Mutating a nanobody against a YlxR family protein

The target was a YlxR family protein from Candidatus Stercoripulliclostridium, or possibly one domain of it.

Target sequence: MYTPERMCAVCRKRLPKEKLLRIAVNSDGVRVDFSGKLQGRGAYLCKDSACIDKCIKKRMLERILKTEVPSQIYETLQSVRNGQEKAE

The site spanned short strands, neighboring loops and a helical stretch near the target's C-terminus. The binder was a 126-residue nanobody, with binding loops CDR1, CDR2 and CDR3.

Starting nanobody sequence: QVQLQESGGGLVAAGGSLRLSCAASGNIDNIESIGWYRQAPGKERELVASIIGNFRTRYADSVKGRFTISRDNAKNTVYLAMASLKPEDTAVYYCAARVLPAFLTPRSTRGPTDYWGQGTQVTVSS

Predicted starting complex, target first:
Amino acid sequence: MYTPERMCAVCRKRLPKEKLLRIAVNSDGVRVDFSGKLQGRGAYLCKDSACIDKCIKKRMLERILKTEVPSQIYETLQSVRNGQEKAE
Amino acid sequence: QVQLQESGGGLVAAGGSLRLSCAASGNIDNIESIGWYRQAPGKERELVASIIGNFRTRYADSVKGRFTISRDNAKNTVYLAMASLKPEDTAVYYCAARVLPAFLTPRSTRGPTDYWGQGTQVTVSS
Repeated sequence: MYTPERMCAVCRKRLPKEKLLRIAVNSDGVRVDFSGKLQGRGAYLCKDSACIDKCIKKRMLERILKTEVPSQIYETLQSVRNGQEKAE
Repeated sequence: QVQLQESGGGLVAAGGSLRLSCAASGNIDNIESIGWYRQAPGKERELVASIIGNFRTRYADSVKGRFTISRDNAKNTVYLAMASLKPEDTAVYYCAARVLPAFLTPRSTRGPTDYWGQGTQVTVSS
């Protein structure tokens, strides 16, 4: 099945959407979108620790999303970062 | 609102295996993480294993190498495969989900909400 590609906003690599973590934004605010189904425009990050770390450390979401970003969004990214990638 | 239903607990001999299941229903699109906690008599509830965003895992040191958490997104079910069970693994095991609030603005004061199952007993005999 074909899946649309998106570009990681941190490393600029293009990947299928399901391999990226989505951040959604709309008139109600900002949200990390684990389902891929939330309404709004999206920005995408690689699920790799390196891209997540850089995004947090450099606080890149405000520039990427062109809006204020609540600290809770970065806290969610930190929670994701603190786990380990699934073994496969 | 999120509802969690655990199953799979029971009595097992030391060295044995069990698989716990946690079926999630309700408003599941906002789940940040879902996992297992346990509480033995006289002890604090502790994290056993969790899966974050369906691609990251976290394990308590005491269970690493013996327990595996996994998620079946089609069934909205999280599993805890427990192997090489020891008597000290005896506890009530709870499924818990951390649910993020809806979209947030900088003025938002709401934090995540945790939902808990009712618990399932695991007893490991020597």

Numbering ran sequentially along each chain and followed no antibody scheme. All structures and binding effects described here were computed, and none was measured. Each mutant was made from the parent sequence, meaning the best design up to that point, and compared with it.

The first mutant carried aspartate in place of Asn30, methionine in place of Ile31, tyrosine in place of Phe55 and methionine in place of Pro106. Set against the starting sequence, it was predicted to bind tighter. In CDR1, Asn30 had hydrogen-bonded to target Arg31. Aspartate formed a salt bridge with that arginine and bonded to the backbone of target Phe34 and Ser35, although it lay near the like charge of target Asp33. In CDR3, the longer methionine extended the proline's contact with target Glu68 to Val69 and Pro70. Binder position 31 stayed peripheral, while Tyr55 in CDR2 still lay against target Lys47 and Val80 but lost a backbone bond to target Lys86. The salt bridge and wider packing were plausible contributors, though neither was isolated. All four mutations were carried forward.

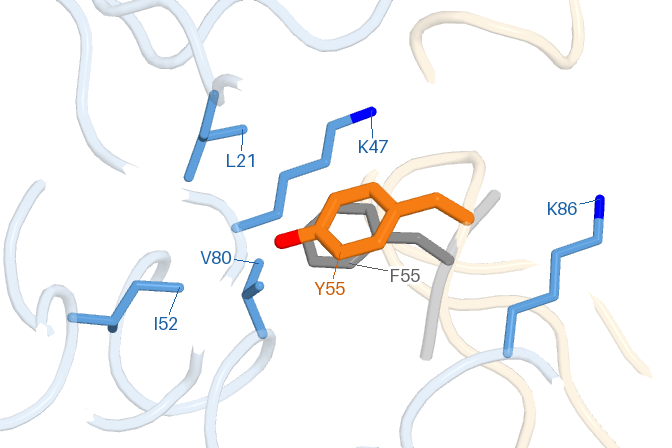
Tyrosine in place of Phe55, with the old side chain gray, the new one orange and target residues, including Lys47, Val80 and Lys86, blue. The close-ups each come from a single predicted structure, whose polar contacts are dashed; some don't hold up in repeat predictions, and the text doesn't count them.

Once the binder had tryptophan in place of both Tyr55 and Pro101, methionine in place of Thr105 and threonine in place of Ser108, binding was expected to fall sharply. In the parent sequence, Tyr55 had rested on target Lys47 and Val80, and the CDR3 backbone at Pro101 and Ser108 had bonded to target Arg31 and Gln72, respectively. Binder Thr105 had only grazed the surface. The mutant could not be placed reliably, so crowding by the two bulky indole rings remained a guess.

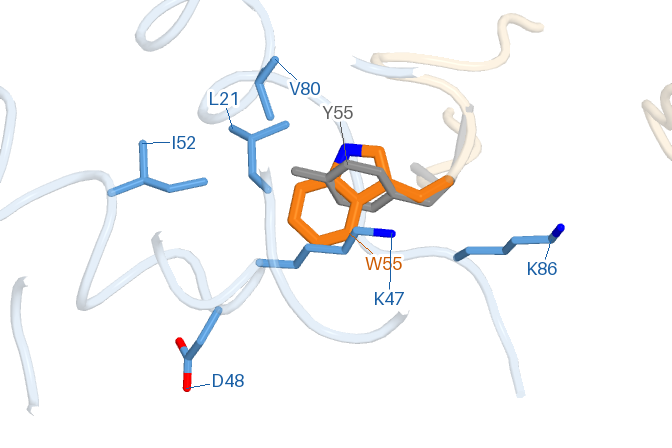
Tryptophan in place of Tyr55, laid onto the parent's pose near target Lys47, Asp48, Val80 and Lys86.

With tyrosine in place of Asp29 and alanine in place of Gly53, predicted binding improved. Gly53 in CDR2 had scarcely reached target Phe34, whereas alanine packed against both Phe34 and Val80, a nonpolar setting suited to a methyl group. In CDR1, position 29 went from resting on target Ser35 to sharing a backbone hydrogen bond with it. Elsewhere, binder Glu32 gained contact with target Phe34, and binder Tyr55 bonded to the backbone of target Lys47. Either mutation could have produced this apparently closer fit, and both entered the parent sequence.

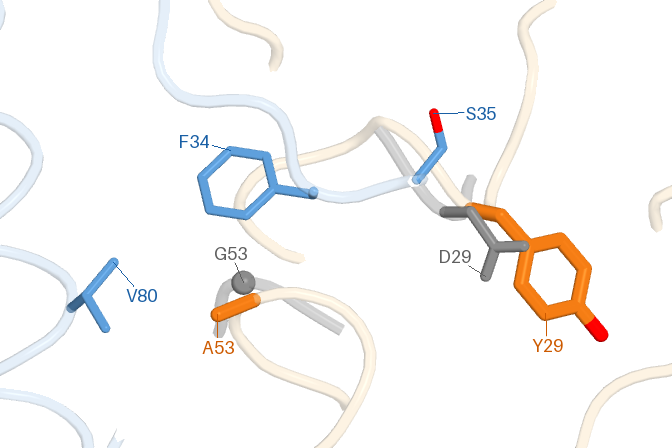
Tyrosine in place of Asp29 and alanine in place of Gly53, with target Phe34, Ser35 and Val80.

The next mutant had leucine in place of both Tyr29 and Phe103, phenylalanine in place of Arg58 and methionine in place of Leu104. Compared with the parent sequence, it was predicted to bind far more weakly. Phe103 in CDR3 had covered a broad patch formed by target Ala24, Asn26, Asp28 through Arg31, and Leu38. Leucine there reached only Asp28 and Gly29, and binder Asp30 also lost its salt bridge. These losses probably outweighed the new contacts of binder Phe58 with target Ala87 and binder Met104 with target Ile73.

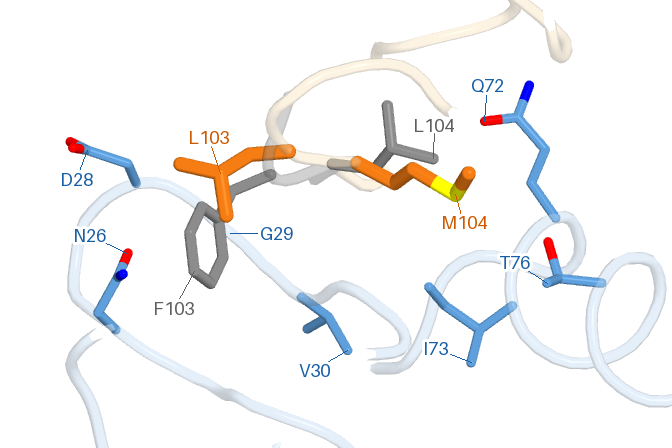
Leucine in place of Phe103 and methionine in place of Leu104, with target Asp28, Gly29, Val30, Gln72 and Ile73.

When valine stood in place of Tyr55, binding was expected to drop steeply. The tyrosine had lain against target Lys47 and hydrogen-bonded to its backbone and to target Gln84. Valine kept the packing but made neither bond. This suggested that the position benefited from the reach of the ring and its polar hydroxyl, both missing from a short hydrocarbon.

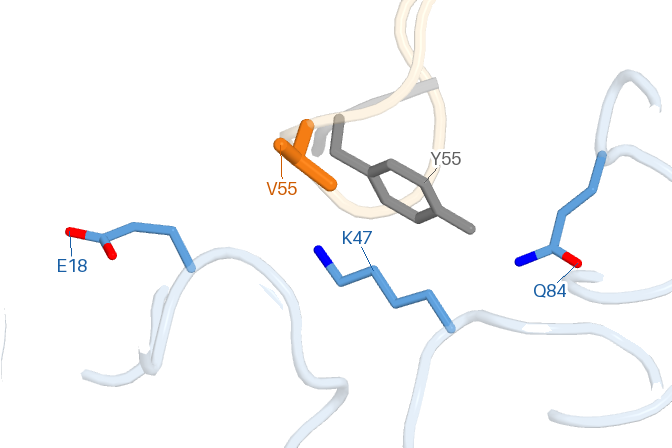
Valine in place of Tyr55, with target Glu18, Lys47 and Gln84.

With glycine in place of Asn54, phenylalanine in place of Tyr55, isoleucine in place of Leu100 and arginine in place of Met106, modelled binding worsened greatly. No trustworthy pose emerged. In CDR2, the mutations removed the tyrosine hydroxyl and an asparagine that had bonded to the backbone of target Phe34. In CDR3, they reshaped a side chain lying on target Arg31, Phe34 and Thr76, and put a charge where methionine had covered target Glu68 through Pro70. Any of these could have been costly.

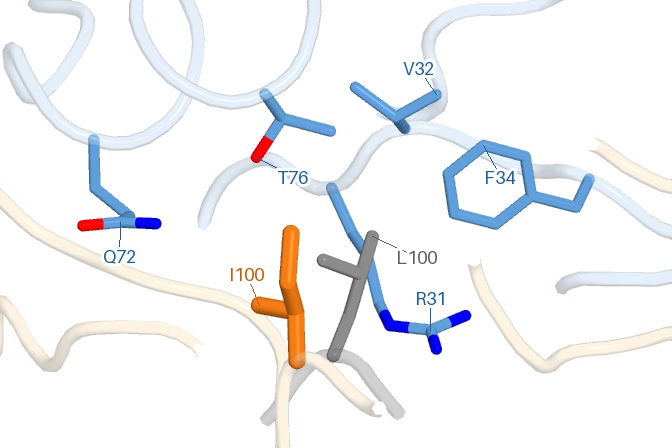
Isoleucine in place of Leu100, with target Arg31, Val32, Phe34 and Thr76.

A mutant with glycine in place of Asp30 was predicted to bind much more weakly than the parent sequence. Glycine had no side chain to pair with target Arg31 or rest on target Ser35, and the binder's position became uncertain. This single mutation supported a role for the salt bridge, although extra flexibility in CDR1 may also have mattered.

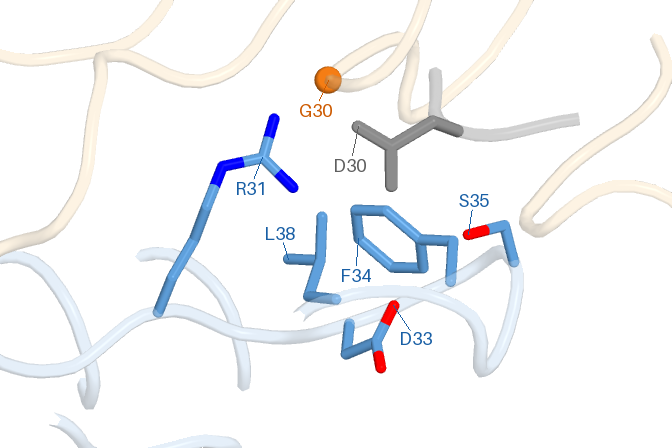
Glycine in place of Asp30, laid onto the parent's pose near target Arg31, Asp33 and Ser35.

Once leucine was put in place of Ile52, binding was expected to decrease greatly. This CDR2 isoleucine had packed only on target Gly83, and the mutant gave no dependable complex. So modest a contact did not explain the result. Isoleucine branches closer to the backbone than leucine does, and that shape may have supported the loop.

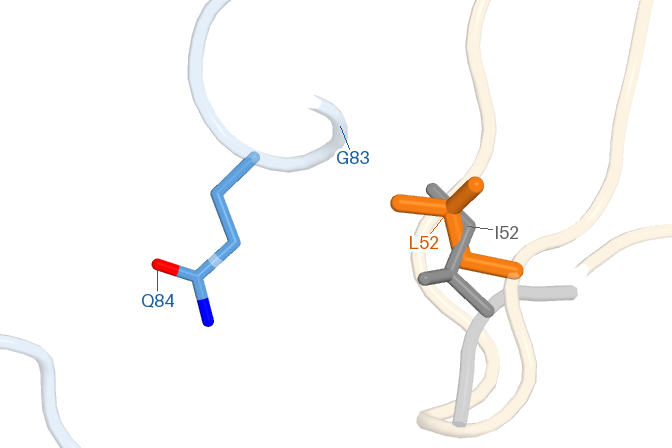
Leucine in place of binder Ile52, with target Gly83 and Gln84.

With aspartate in place of Arg58, predicted binding held about level. Both side chains merely brushed target Gly83 from CDR2, which probably explained why reversing the charge mattered so little. Binder Leu100 lost its backbone bond to target Arg31 at no evident cost. The parent sequence kept its arginine.

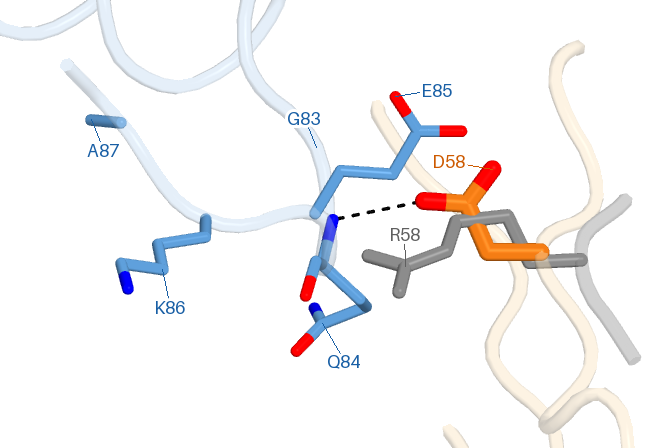
Aspartate in place of Arg58, with target Gly83 through Ala87.

Another mutant combined phenylalanine in place of Leu100 with tyrosine in place of Leu104. Next to the parent sequence, its computed binding was far weaker. Phe100 retained the leucine's contacts with target Arg31, Phe34 and Thr76. Tyr104 kept the backbone bond with target Val30 and the packing on target Pro70 and Gln72, and it added Ile73. The contacts thus offered little explanation, though one or both rings may have fitted under strain.

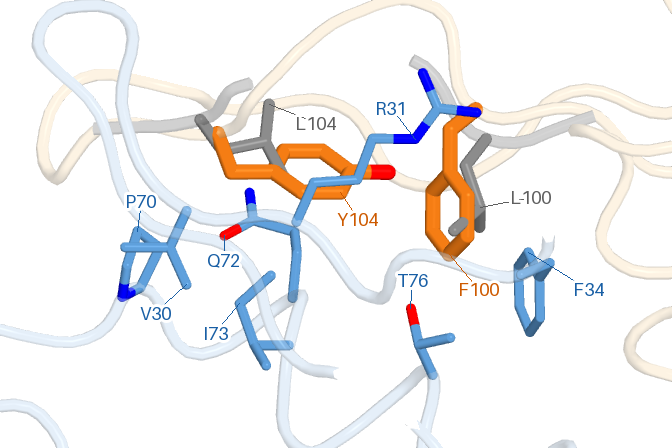
Tyrosine in place of Leu104 and phenylalanine in place of Leu100, with target Arg31, Phe34, Pro70, Gln72 and Ile73.

Given glutamate in place of Asp30, asparagine in place of Ile52, phenylalanine in place of Leu104 and threonine in place of Ser108, binding was expected to fall far below that of the parent sequence. The complex was too uncertain to interpret. Glutamate preserved the charge that had paired with target Arg31 but lengthened its reach, and phenylalanine added bulk where leucine had met target Pro70 and Gln72. Binder position 52 had already proved sensitive alone, so the other mutations could not be judged individually.

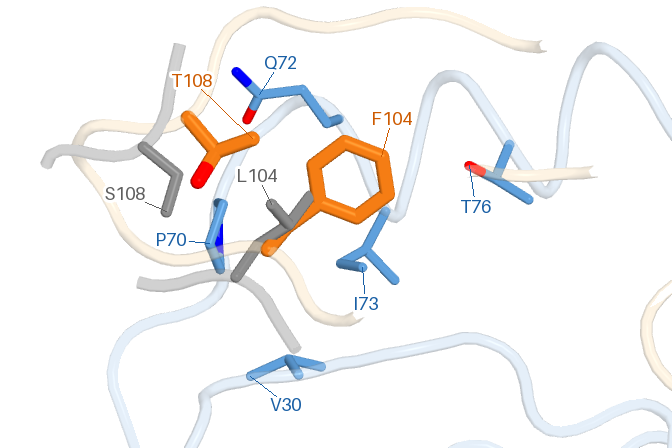
Phenylalanine in place of Leu104 and threonine in place of Ser108, with target Val30, Pro70, Gln72 and Ile73.

With leucine in place of Asn54, predicted binding deteriorated sharply. Leucine, similar in size, still lay on target Phe34 but had no amide to bond with its backbone. Hydrogen bonds also disappeared between binder Tyr29 and target Ser35, binder Tyr55 and target Lys47, and binder Leu100 and target Arg31. The asparagine therefore seemed to help align the surrounding interface.

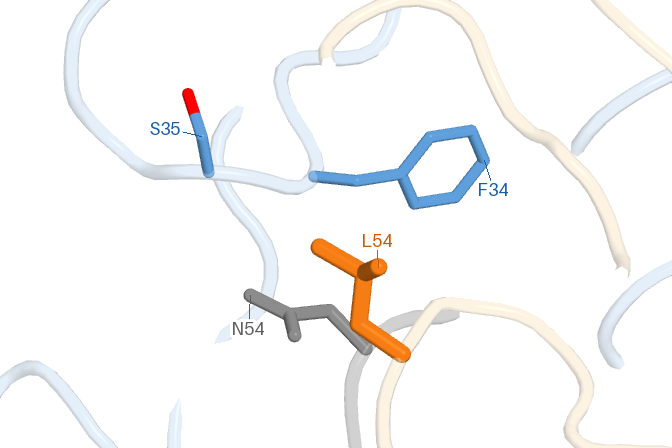
Leucine in place of Asn54, with target Phe34 and Ser35.

The mutant with leucine in place of Glu32 and asparagine in place of Phe103 was predicted to bind far less tightly than the parent sequence. Glu32 in CDR1 had touched target Phe34 and hydrogen-bonded to target Ser79. Leucine lacked its polar end, while asparagine offered much less surface than the ring at binder position 103. Without a credible pose or separate mutants, the two effects could not be untangled.

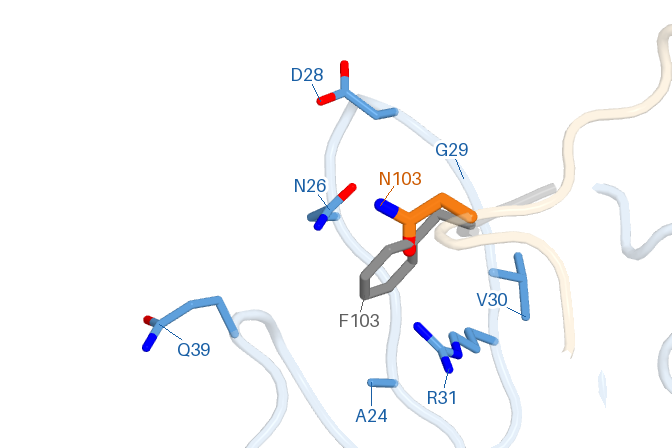
Asparagine in place of Phe103, with target Ala24, Asn26 and Asp28 through Arg31.

Once the binder carried phenylalanine in place of Arg58, tyrosine in place of Leu100, glutamate in place of Leu104 and threonine in place of Ser108, binding was expected to decline steeply. The mutant found no well-defined position on the target. The two CDR3 leucines were reasonable suspects, since one had given way to a larger ring near target Phe34 and the other to a charge near target Pro70.

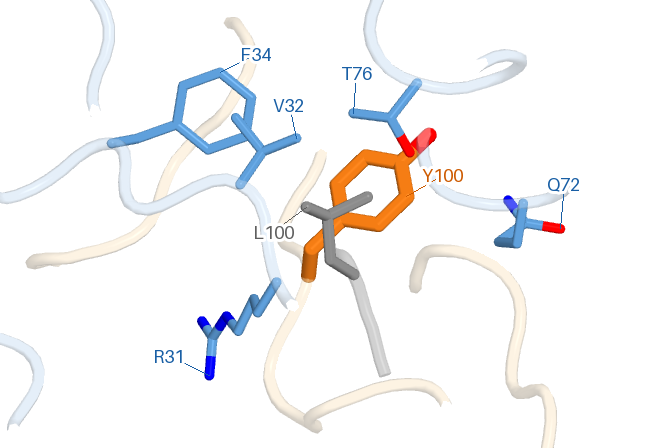
Tyrosine in place of Leu100, with target Arg31, Val32, Phe34 and Thr76.

With glycine in place of Pro101, modelled binding improved. Both residues bonded to target Arg31 through the backbone, so that contact did not need the proline ring. Neighboring Leu100 traded its own backbone bond to that arginine for packing on target Val32, and binder Asp30 gained a bond to the backbone of target Phe34. Glycine's freer backbone may have let CDR3 settle more comfortably. This mutant became the parent sequence.

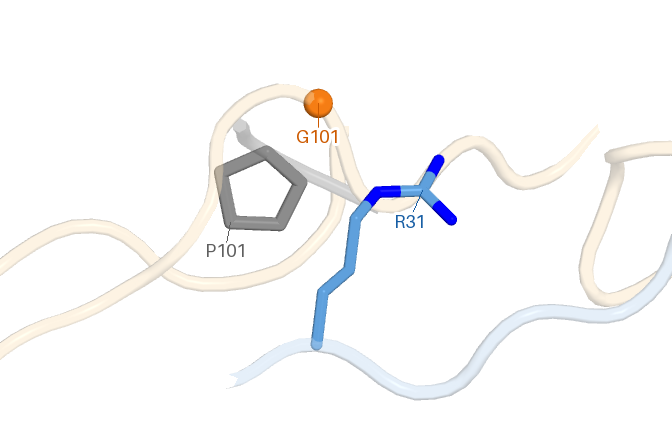
Glycine in place of Pro101, with target Arg31.

A mutant with tyrosine in place of Phe103 was predicted to bind much more weakly than this new parent sequence. Tyrosine covered the same patch and added hydrogen bonds to target Asn26 and the backbone of target Gln39, so the contacts did not account for the loss. Burying a hydroxyl means stripping water from it and finding room for it, and the new bonds may not have repaid that cost.

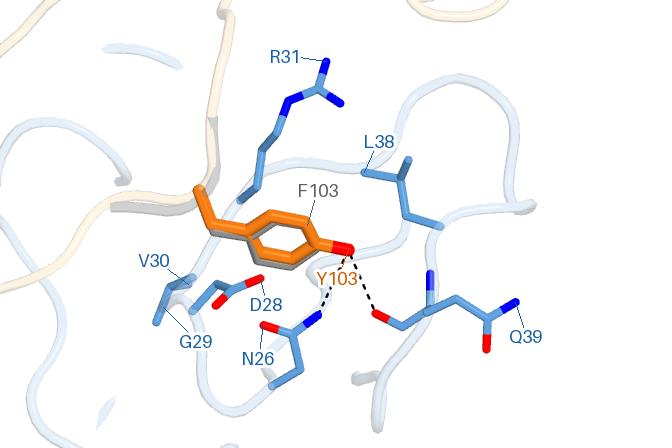
Tyrosine in place of Phe103, with target Asn26, Arg31, Leu38 and Gln39.

When arginine stood in place of Leu100, binding was expected to decrease. Leucine had packed on target Arg31, Val32, Phe34 and Thr76. Arginine hydrogen-bonded to Thr76 and, through its backbone, to Arg31, but packed only on Thr76. Binder Asp30 also lost its salt bridge. A positive side chain seemed poorly suited to a largely nonpolar spot beside the target's own arginine, and the leucine was retained.

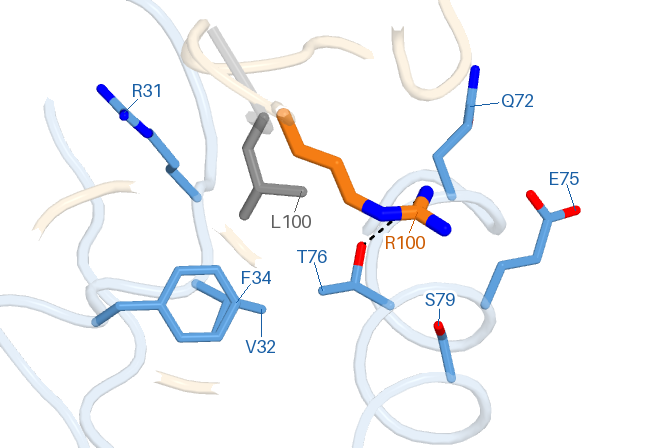
Arginine in place of Leu100, with target Arg31, Val32, Phe34 and Thr76.

The best design overall was the Gly101 mutant, which also inherited Tyr29, Asp30, Met31, Ala53, Tyr55 and Met106. It was predicted to bind far better than the starting nanobody, and its interface was modelled with confidence.

Final nanobody sequence: QVQLQESGGGLVAAGGSLRLSCAASGNIYDMESIGWYRQAPGKERELVASIIANYRTRYADSVKGRFTISRDNAKNTVYLAMASLKPEDTAVYYCAARVLGAFLTMRSTRGPTDYWGQGTQVTVSS

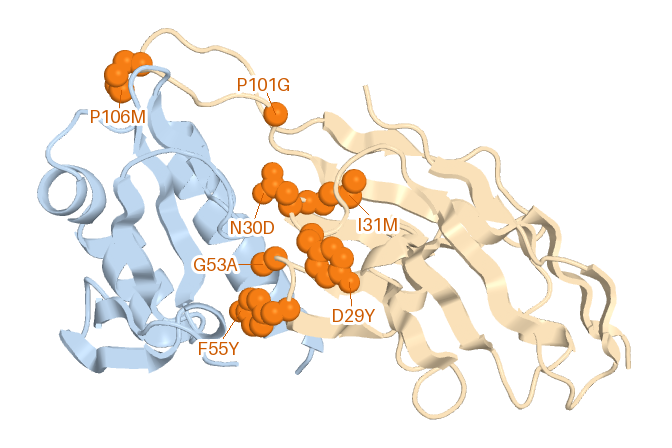
The whole final complex, with the target pale blue, the binder pale orange and the side chains that differ from the start shown as orange spheres.

Taken together, the predictions favored a binder that gathered its loops around target Arg31 and Phe34. In CDR1, they favored aspartate at position 30, paired with that arginine. In CDR2, they favored isoleucine at 52, asparagine at 54 to bond with the backbone of target Phe34, and tyrosine at 55 to reach target Lys47 and Gln84. In CDR3, they favored leucine at 100, glycine at 101 and an unsubstituted phenyl ring at 103 over the target's strands. Binder Tyr29, Ala53 and Met106 arrived in favorable combinations, and Leu104 was replaced only in unfavorable ones, so their individual value was less certain. Binder position 58 tolerated either charge.

The predictions weighed against stripping the polar groups from binder positions 30, 54 and 55, shifting the branch at 52, placing a positive charge at 100 or adding a hydroxyl at 103. More tentatively, they disfavored aromatic rings at 100 and 104 and smaller side chains at 103.